Target, a bacterial cyclophilin TM1367-like domain-containing protein: MKLKLIFDEIVAEIELADTPCAKAIFEAAPFTSRVNLWGEEIYFATPVAFGLDETAKEVVELGDVGYWPDGKALCLFFGKTPISTPSEIRPASAVNIVGKILSPLEDLKRVPEGLEVKVEKA

Starting design, a 90-residue helical minibinder: GDDDADDDDATADDVQRAALFLLMMAAAFLRRVREFASAELAREALEYLRRKARRTRFTRAQRREFRRLEREIEREIREMEREERRQGRQ

Predicted complex (target, then binder):
């Protein structure tokens, strides 16, 4: 399952895992949302309401895609958040790991706060 | 005309969502402030948080909570700075 994330001229793809949370996000596409930045993390609200599942982590890997239940948000981790350590990428709170970023992570560093994102099935 | 409740709800939801996100970020920061590699890095992260807060519309209750979290984070960073100075002098 792949989603295309359209950030104006910057287009990224993600591969979704085979989990109920990831499937719910896939089935919710297409939708639009608004970019929020938290260091080198993009996150934006989705129409999906889903609780933490067995994939939940408080420390993520570079290139992970997370789902943050409290914000109903899809999260793209392309570097360190402001609360990360030198060795660990740390989201604000636990996220379900729902996929990975397929596109070059450097492209995501150019996405500005407040930009509209279009989420489509790839 | 009929009121467009979706537009009003979307605007209210956006404002509430941004403020709630920032409160959750501040709370997470406080829980992990002592895990920063240095007080200087923690202070840089606090300044990032402050910049986002200045652009965030809070309710009165939310602003009080943010200020409480901010003061606690500042206190922890100052203690980290004092410890670093003491260790550097030994």
């Amino acid at each position: 399952m792949k989603l295309k994330l359209i950030f104006d001229e910057i287009v990224a793809e993600i591969e979704l895992a085979d989990t109920p949370c990831a499937k719910a996000i896939f089935e919710a596409a297409p939708f639009t949302s608004r970019v929020n930045l938290w260091g080198e993390e993009i996150y934006f609200a989705t129409p999906v309401a889903f609780g933490l599942d067995e994939t939940a982590k408080e420390v993520v890997e570079l290139g992970d895609v997370g789902y943050w239940p409290d914000g109903k948000a899809l999260c793209l981790f392309f570097g360190k958040t402001p609360i990360s350590t030198p060795s660990e990428i740390r989201p604000a709170s636990a996220v379900n790991i729902v996929g990975k970023i397929l596109s070059p992570l450097e492209d995501l560093k150019r996405v500005p706060e407040g930009l509209e994102v279009k989420v489509e099935k790839a | 005309g009929d009121d467009d409740a979706d537009d009003d709800d979307a605007t209210a939801d956006d404002v509430q969502r941004a403020a709630l996100f920032l409160l959750m970020m501040a709370a997470a920061f406080l829980r992990r402030v002592r895990e920063f590699a240095s007080a200087e890095l923690a202070r840089e992260a606090l300044e990032y948080l402050r910049r986002k807060a200045r652009r965030t519309r809070f309710t009165r209750a939310q602003r009080r909570e943010f200020r409480r979290l901010e003061r606690e984070i500042e206190r922890e960073i100052r203690e980290m700075e004092r410890e670093e100075r003491r260790q550097g002098r030994q």

The site centers on the target's aromatic strand residues W38, Y43 and W68. Target loops add nonpolar surface at P82, I83 and A92, and charge comes from its R34, E58, R90 and E113. The binder engages through helices 2 and 3. A structure prediction model supplies all structures and effects here; no binding was measured. Each mutant is made from and compared with the reference, the best design so far, and all mutations are in the binder.

We begin with M24->V/F36->N. In helix 2, M24 lies against target W68 and D70, and F36 against target P82 and I83. Predicted affinity comes out about even with the reference, so the starting design stays. V24 still touches target W68, while N36 has no lasting partner. Neither large side chain seems essential.

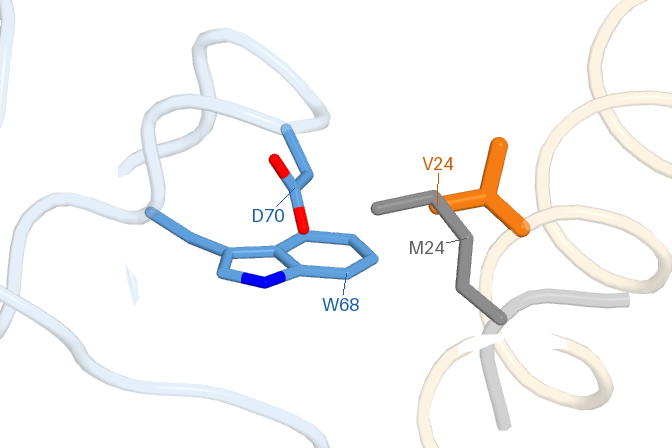
M24->V near target W68 and D70, with the old side chain gray, the new one orange and target residues blue. These views use one predicted model apiece and draw its polar contacts as dashes; the text counts only contacts that most of the models share.

Consider F21->A/E35->D. F21 nestles among target N36, Y43, W68 and G71, and E35 forms a salt bridge with target R90. The computed effect on binding is strongly unfavorable. The mutant cannot be placed reliably on the target. Alanine plausibly leaves the ring's space empty, though shortening the acid may also matter.

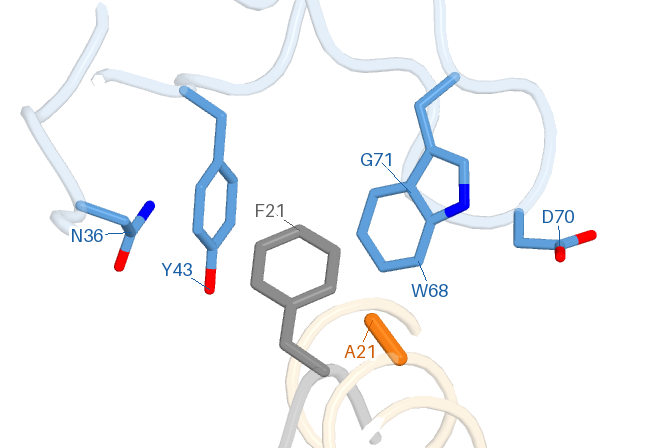
F21->A with target N36, Y43, W68 and G71.

F21->H/R31->F/R32->F alters the same ring and two arginines: R31 grazes target A92, while R32 pairs with target E58 and lies against target R90. The change is predicted to hurt binding badly. No dependable complex emerges. A more polar ring at 21 and the lost salt bridge are both candidate causes.

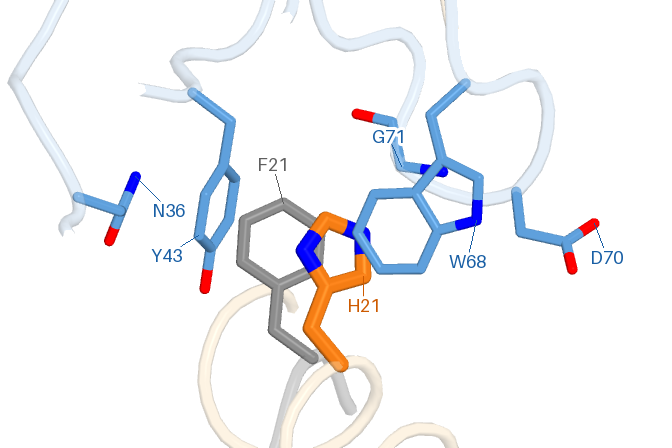
F21->H laid onto the earlier design's pose, near target Y43 and W68.

In M24->F/E35->S/Y48->S, the contacts of M24 and E35 are at stake again, along with those of Y48 in helix 3, which rests on target W38, G39 and P82 and hydrogen-bonds to the G39 backbone. The binder is expected to hold on far more loosely than the reference does. Its position is uncertain, but serine is probably too short to replace either glutamate or tyrosine.

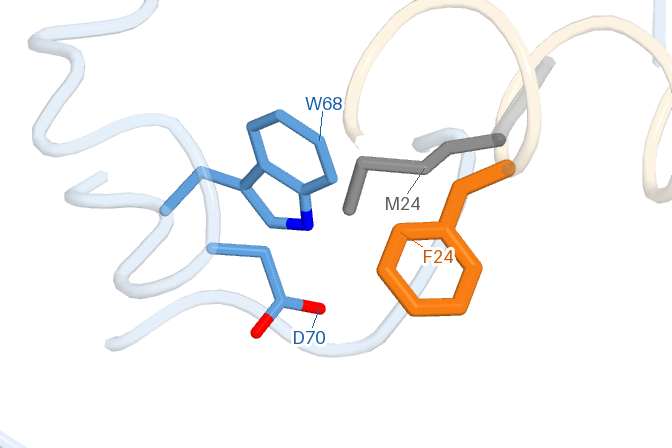
M24->F beside target W68 and D70.

E35->S/Y48->F removes the charge facing target R90 and the hydroxyl facing target G39. Modelled affinity is lower than the reference's, and the binding mode is unresolved. Since a ring remains at 48, the loss suggests that at least one of these polar interactions is useful.

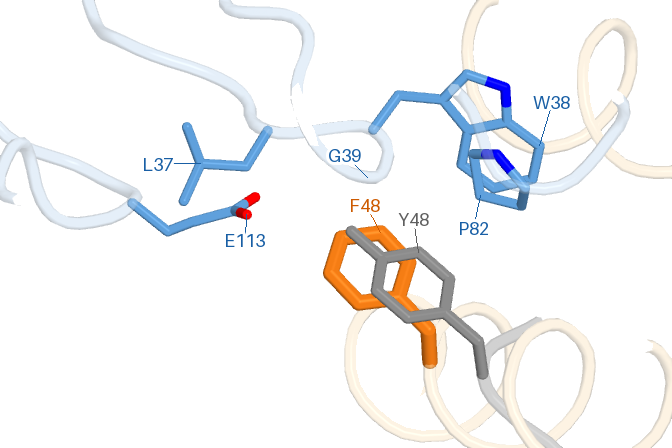
Y48->F with target L37, W38, G39 and P82.

Now take M25->V/E35->K/L49->F. M25 touches the target's three central aromatics and A92, E35 pairs with target R90, and L49 leans on target W38. Set against the reference, predicted affinity comes out behind. With no trustworthy structure, we can only infer that lysine repels target R90, or that the reshaped side chains fit poorly around target W38.

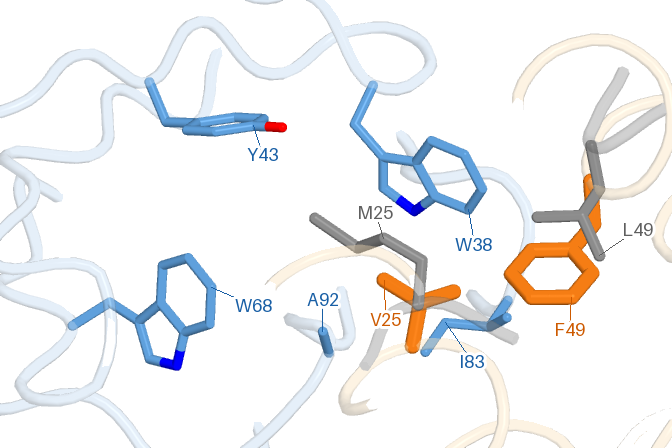
M25->V/L49->F with target W38, Y43, W68 and A92.

R17->F/E35->Q/K52->I removes three charges. R17 contacts target A45, E35 meets target R90, and K52 bonds to both the target's L37 backbone and its E113. The modelled effect on binding is very unfavorable. No clear docking arrangement is found, perhaps because neither salt bridge can form.

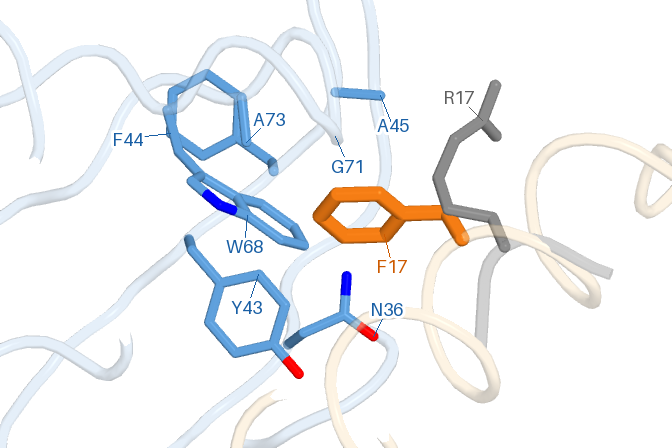
R17->F near target N36, Y43 and A45.

L22->F/M25->N/L36 is shorthand we can spell out as L22->F/M25->N/F36->L. L22 has no stable target contact, M25 sits on the aromatic cluster, and F36 covers target P82 and I83. The change helps predicted binding, and this mutant becomes the reference. N25 rests on target W38 and hydrogen-bonds to target Y43, F22 brushes that tyrosine, and L36 keeps target I83, while F21 loses target N36. The new hydrogen bond is an attractive explanation, but its contribution is not isolated.

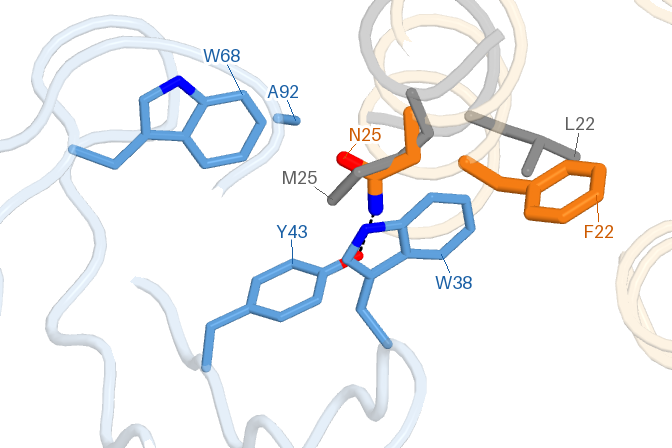
M25->N/L22->F with target W38, Y43, W68 and A92.

In D9->Y/R17->W/Y48->L, the loop residue D9 only skims target R34 and R17 now skims target A45, whereas Y48 retains its packing and its bond to target G39. The binder is predicted to grip much more loosely than the reference. Its placement is unreliable. Losing the tyrosine's ring and hydroxyl is a likely cost, although two bulky additions could also interfere.

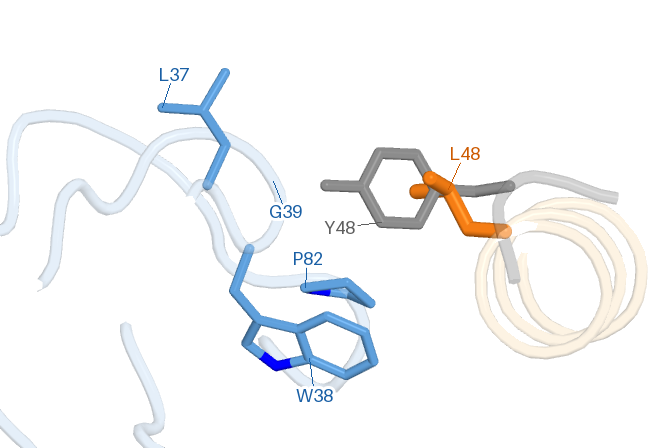
Y48->L with target L37, W38, G39 and P82.

D9->L/A10->D/R32->W changes two loop residues lightly touching target R34, plus an arginine near the like charge of target R90. Computed affinity is far lower than the reference's. Yet L9 still grazes target R34, D10 gains a salt bridge to it, and W32 lies on target I83 and R90. These contacts do not explain the loss.

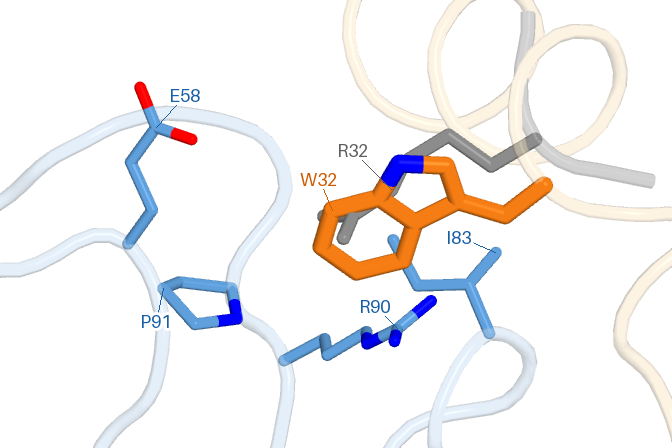
R32->W with target E58, I83, R90 and P91.

F29->I/A37->M/L49->K alters nonpolar contacts with target I83, P86 and W38, respectively. Expected affinity comes out far behind the reference, with no convincing pose. Putting a charge where leucine covered tryptophan may be costly, and isoleucine may lack phenylalanine's reach.

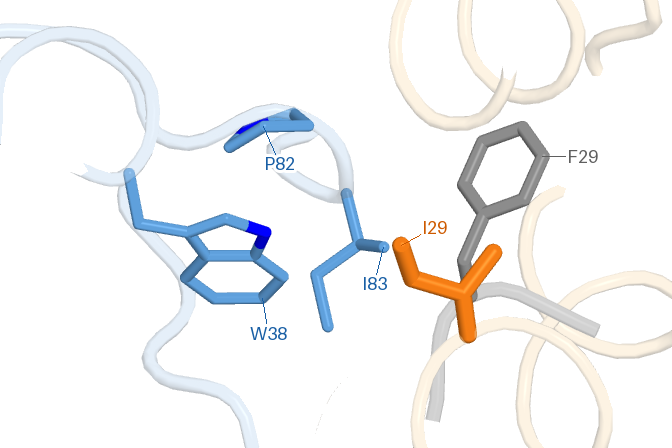
F29->I with target W38, P82 and I83.

Next is D9->G/V33->M/A45->G. D9 grazes target R34, V33 has no steady partner, and binder A45, in helix 3, grazes target P82. The predicted effect on binding is strongly favorable, and all three mutations enter the reference. G9 makes a backbone hydrogen bond with target R34, while M33 and G45 lightly touch target I83 and P82, respectively. Elsewhere, F29 gains target P82, and R32 gains target I83 and a salt bridge with target E58. Glycine's flexibility and small size may let the binder settle closer.

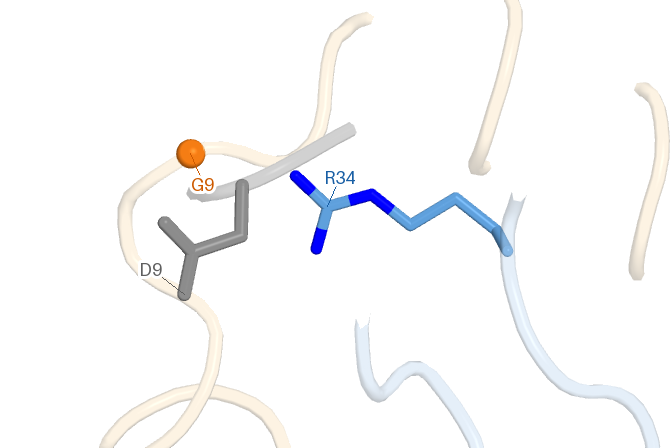
D9->G beside target R34.

In D7->Y/F21->R/K52->R, D7 of helix 1 has no regular contact, F21 lies among target Y43, A45, W68 and G71, and K52 links target L37 and E113. The change severely hurts modelled binding. No reliable geometry results, but a charge at 21 probably suits the aromatic surface poorly.

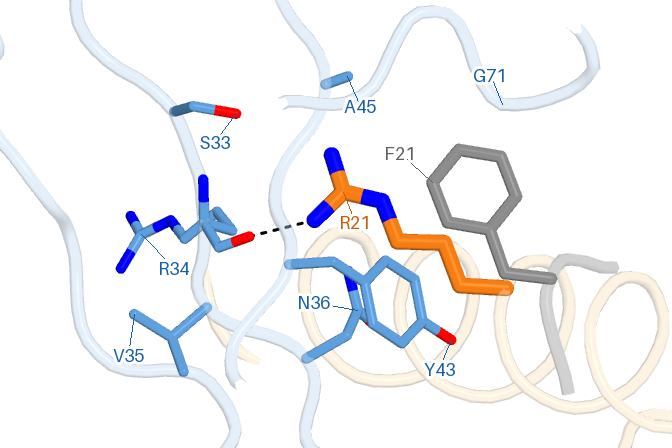
F21->R with target N36, Y43, A45 and G71.

D14->E/F21->M replaces the same ring and lengthens a helix 2 acid that forms a salt bridge with target R34. The binder is expected to hold on more tightly, making this mutant the reference. E14 keeps the bridge, and M21 touches target Y43, W68 and G71. R17 now rests on target A45, and K52 gains a hydrogen bond to target Y43. Flexible methionine may preserve nonpolar packing while letting its neighbors adjust, though glutamate's reach could contribute too.

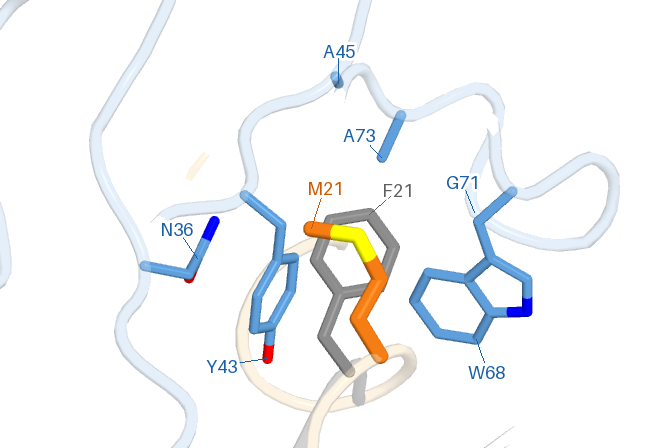
F21->M with target Y43, A45, W68 and G71.

D3->N/R89->L changes residues in helices 1 and 4 that make no sustained target contact. Predicted affinity is similar to that of the reference, which is retained. The new residues also lack steady contacts, which likely explains the indifference.

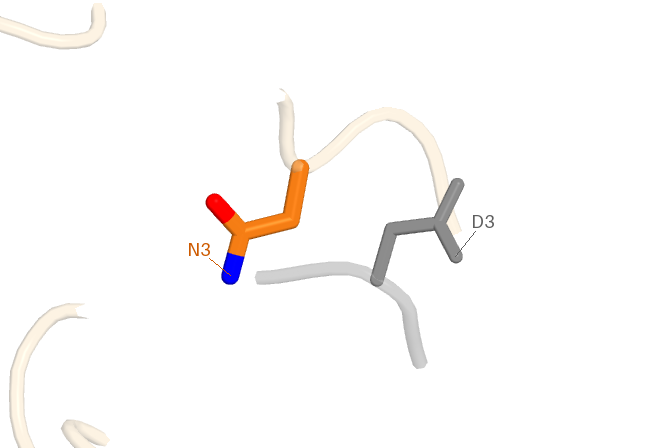
D3->N, with the old binder laid onto the new pose and no target residue close enough to draw.

Turn to R32->L/E35->D. R32 now lies on target I83 and hydrogen-bonds to the backbone of target P91 and A92, while E35 pairs with target R90. Computed affinity comes out well behind the reference, a large loss. D35 keeps the salt bridge and L32 still touches target I83, but leucine cannot make arginine's backbone bonds, a likely cause. N25 also loses target A92 and K52 its bond to target Y43, although D8 gains a backbone hydrogen bond with target R34.

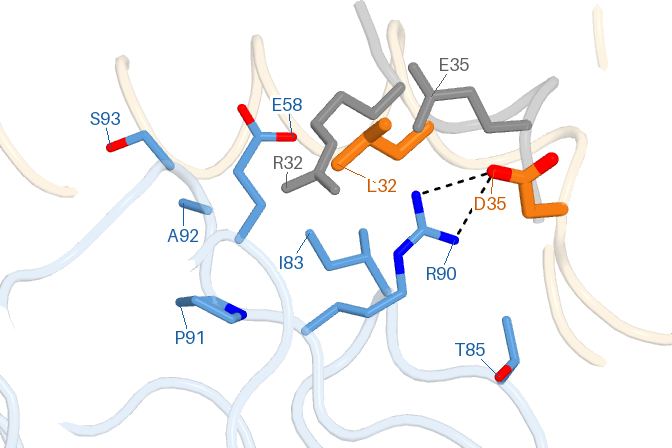
R32->L/E35->D with target I83, R90, P91 and A92.

M21->N/L36->F replaces the methionine on target Y43, W68 and G71 and the leucine on target I83. The predicted effect on binding is sharply unfavorable. N21 retains only target W68, E14 loses its packing against target R34, and K52 its bond to target Y43. F36 spreads over target I83, T85 and R90, and F22 and L41 gain packing. These additions apparently cannot offset a short, polar residue at 21.

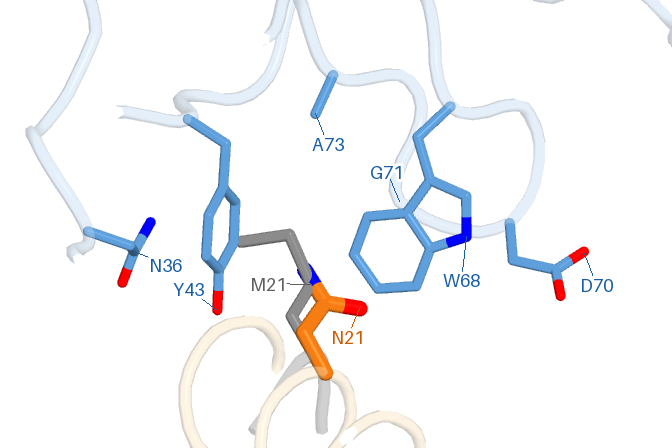
M21->N with target Y43, W68 and G71.

The best design overall carries D9->G/D14->E/F21->M/L22->F/M25->N/V33->M/F36->L/A45->G. It is predicted to bind far better than the start, with a confidently modelled interface.

Its sequence: GDDDADDDGATADEVQRAALMFLMNAAAFLRRMRELASAELAREGLEYLRRKARRTRFTRAQRREFRRLEREIEREIREMEREERRQGRQ

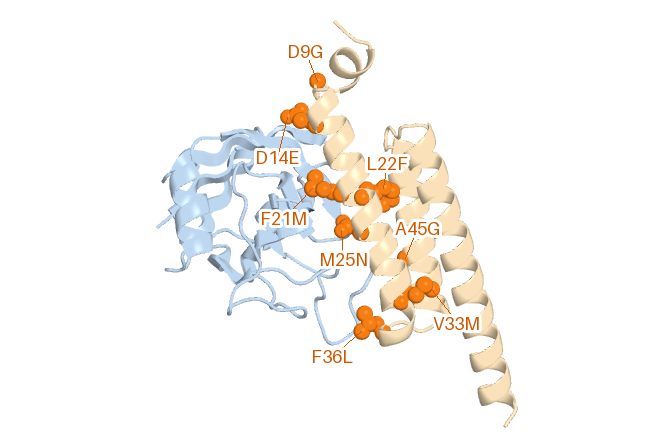
The final complex, with the target pale blue, the binder pale orange and side chains that differ from the start as orange spheres.

What does this target want? Because mutations came in groups, preferences at single positions remain inferences. Over the target's aromatic cluster, the predictions favor a sizable nonpolar side chain at binder position 21, methionine or phenylalanine, with N25 hydrogen-bonding to target Y43. They favor Y48 and L49 against target W38, with the tyrosine also bonding to the target's L37 and G39 backbone, and nonpolar F29 and L36 on the target's P82 and I83 patch.

Around this core, the predictions favor complementary charges: E14 with target R34, E35 with target R90, and K52 with target E113. They also favor arginine at 32, which can bond to target backbone despite the nearby positive charge, and glycines at 9 and 45 together with M33. Positions 24 and 36 and the chain ends appear more tolerant. The choices to avoid, by these predictions, are small, polar or charged residues at 21, hydrophobic replacements at 32, and combinations that give up Y48, L49 or the flanking salt bridges.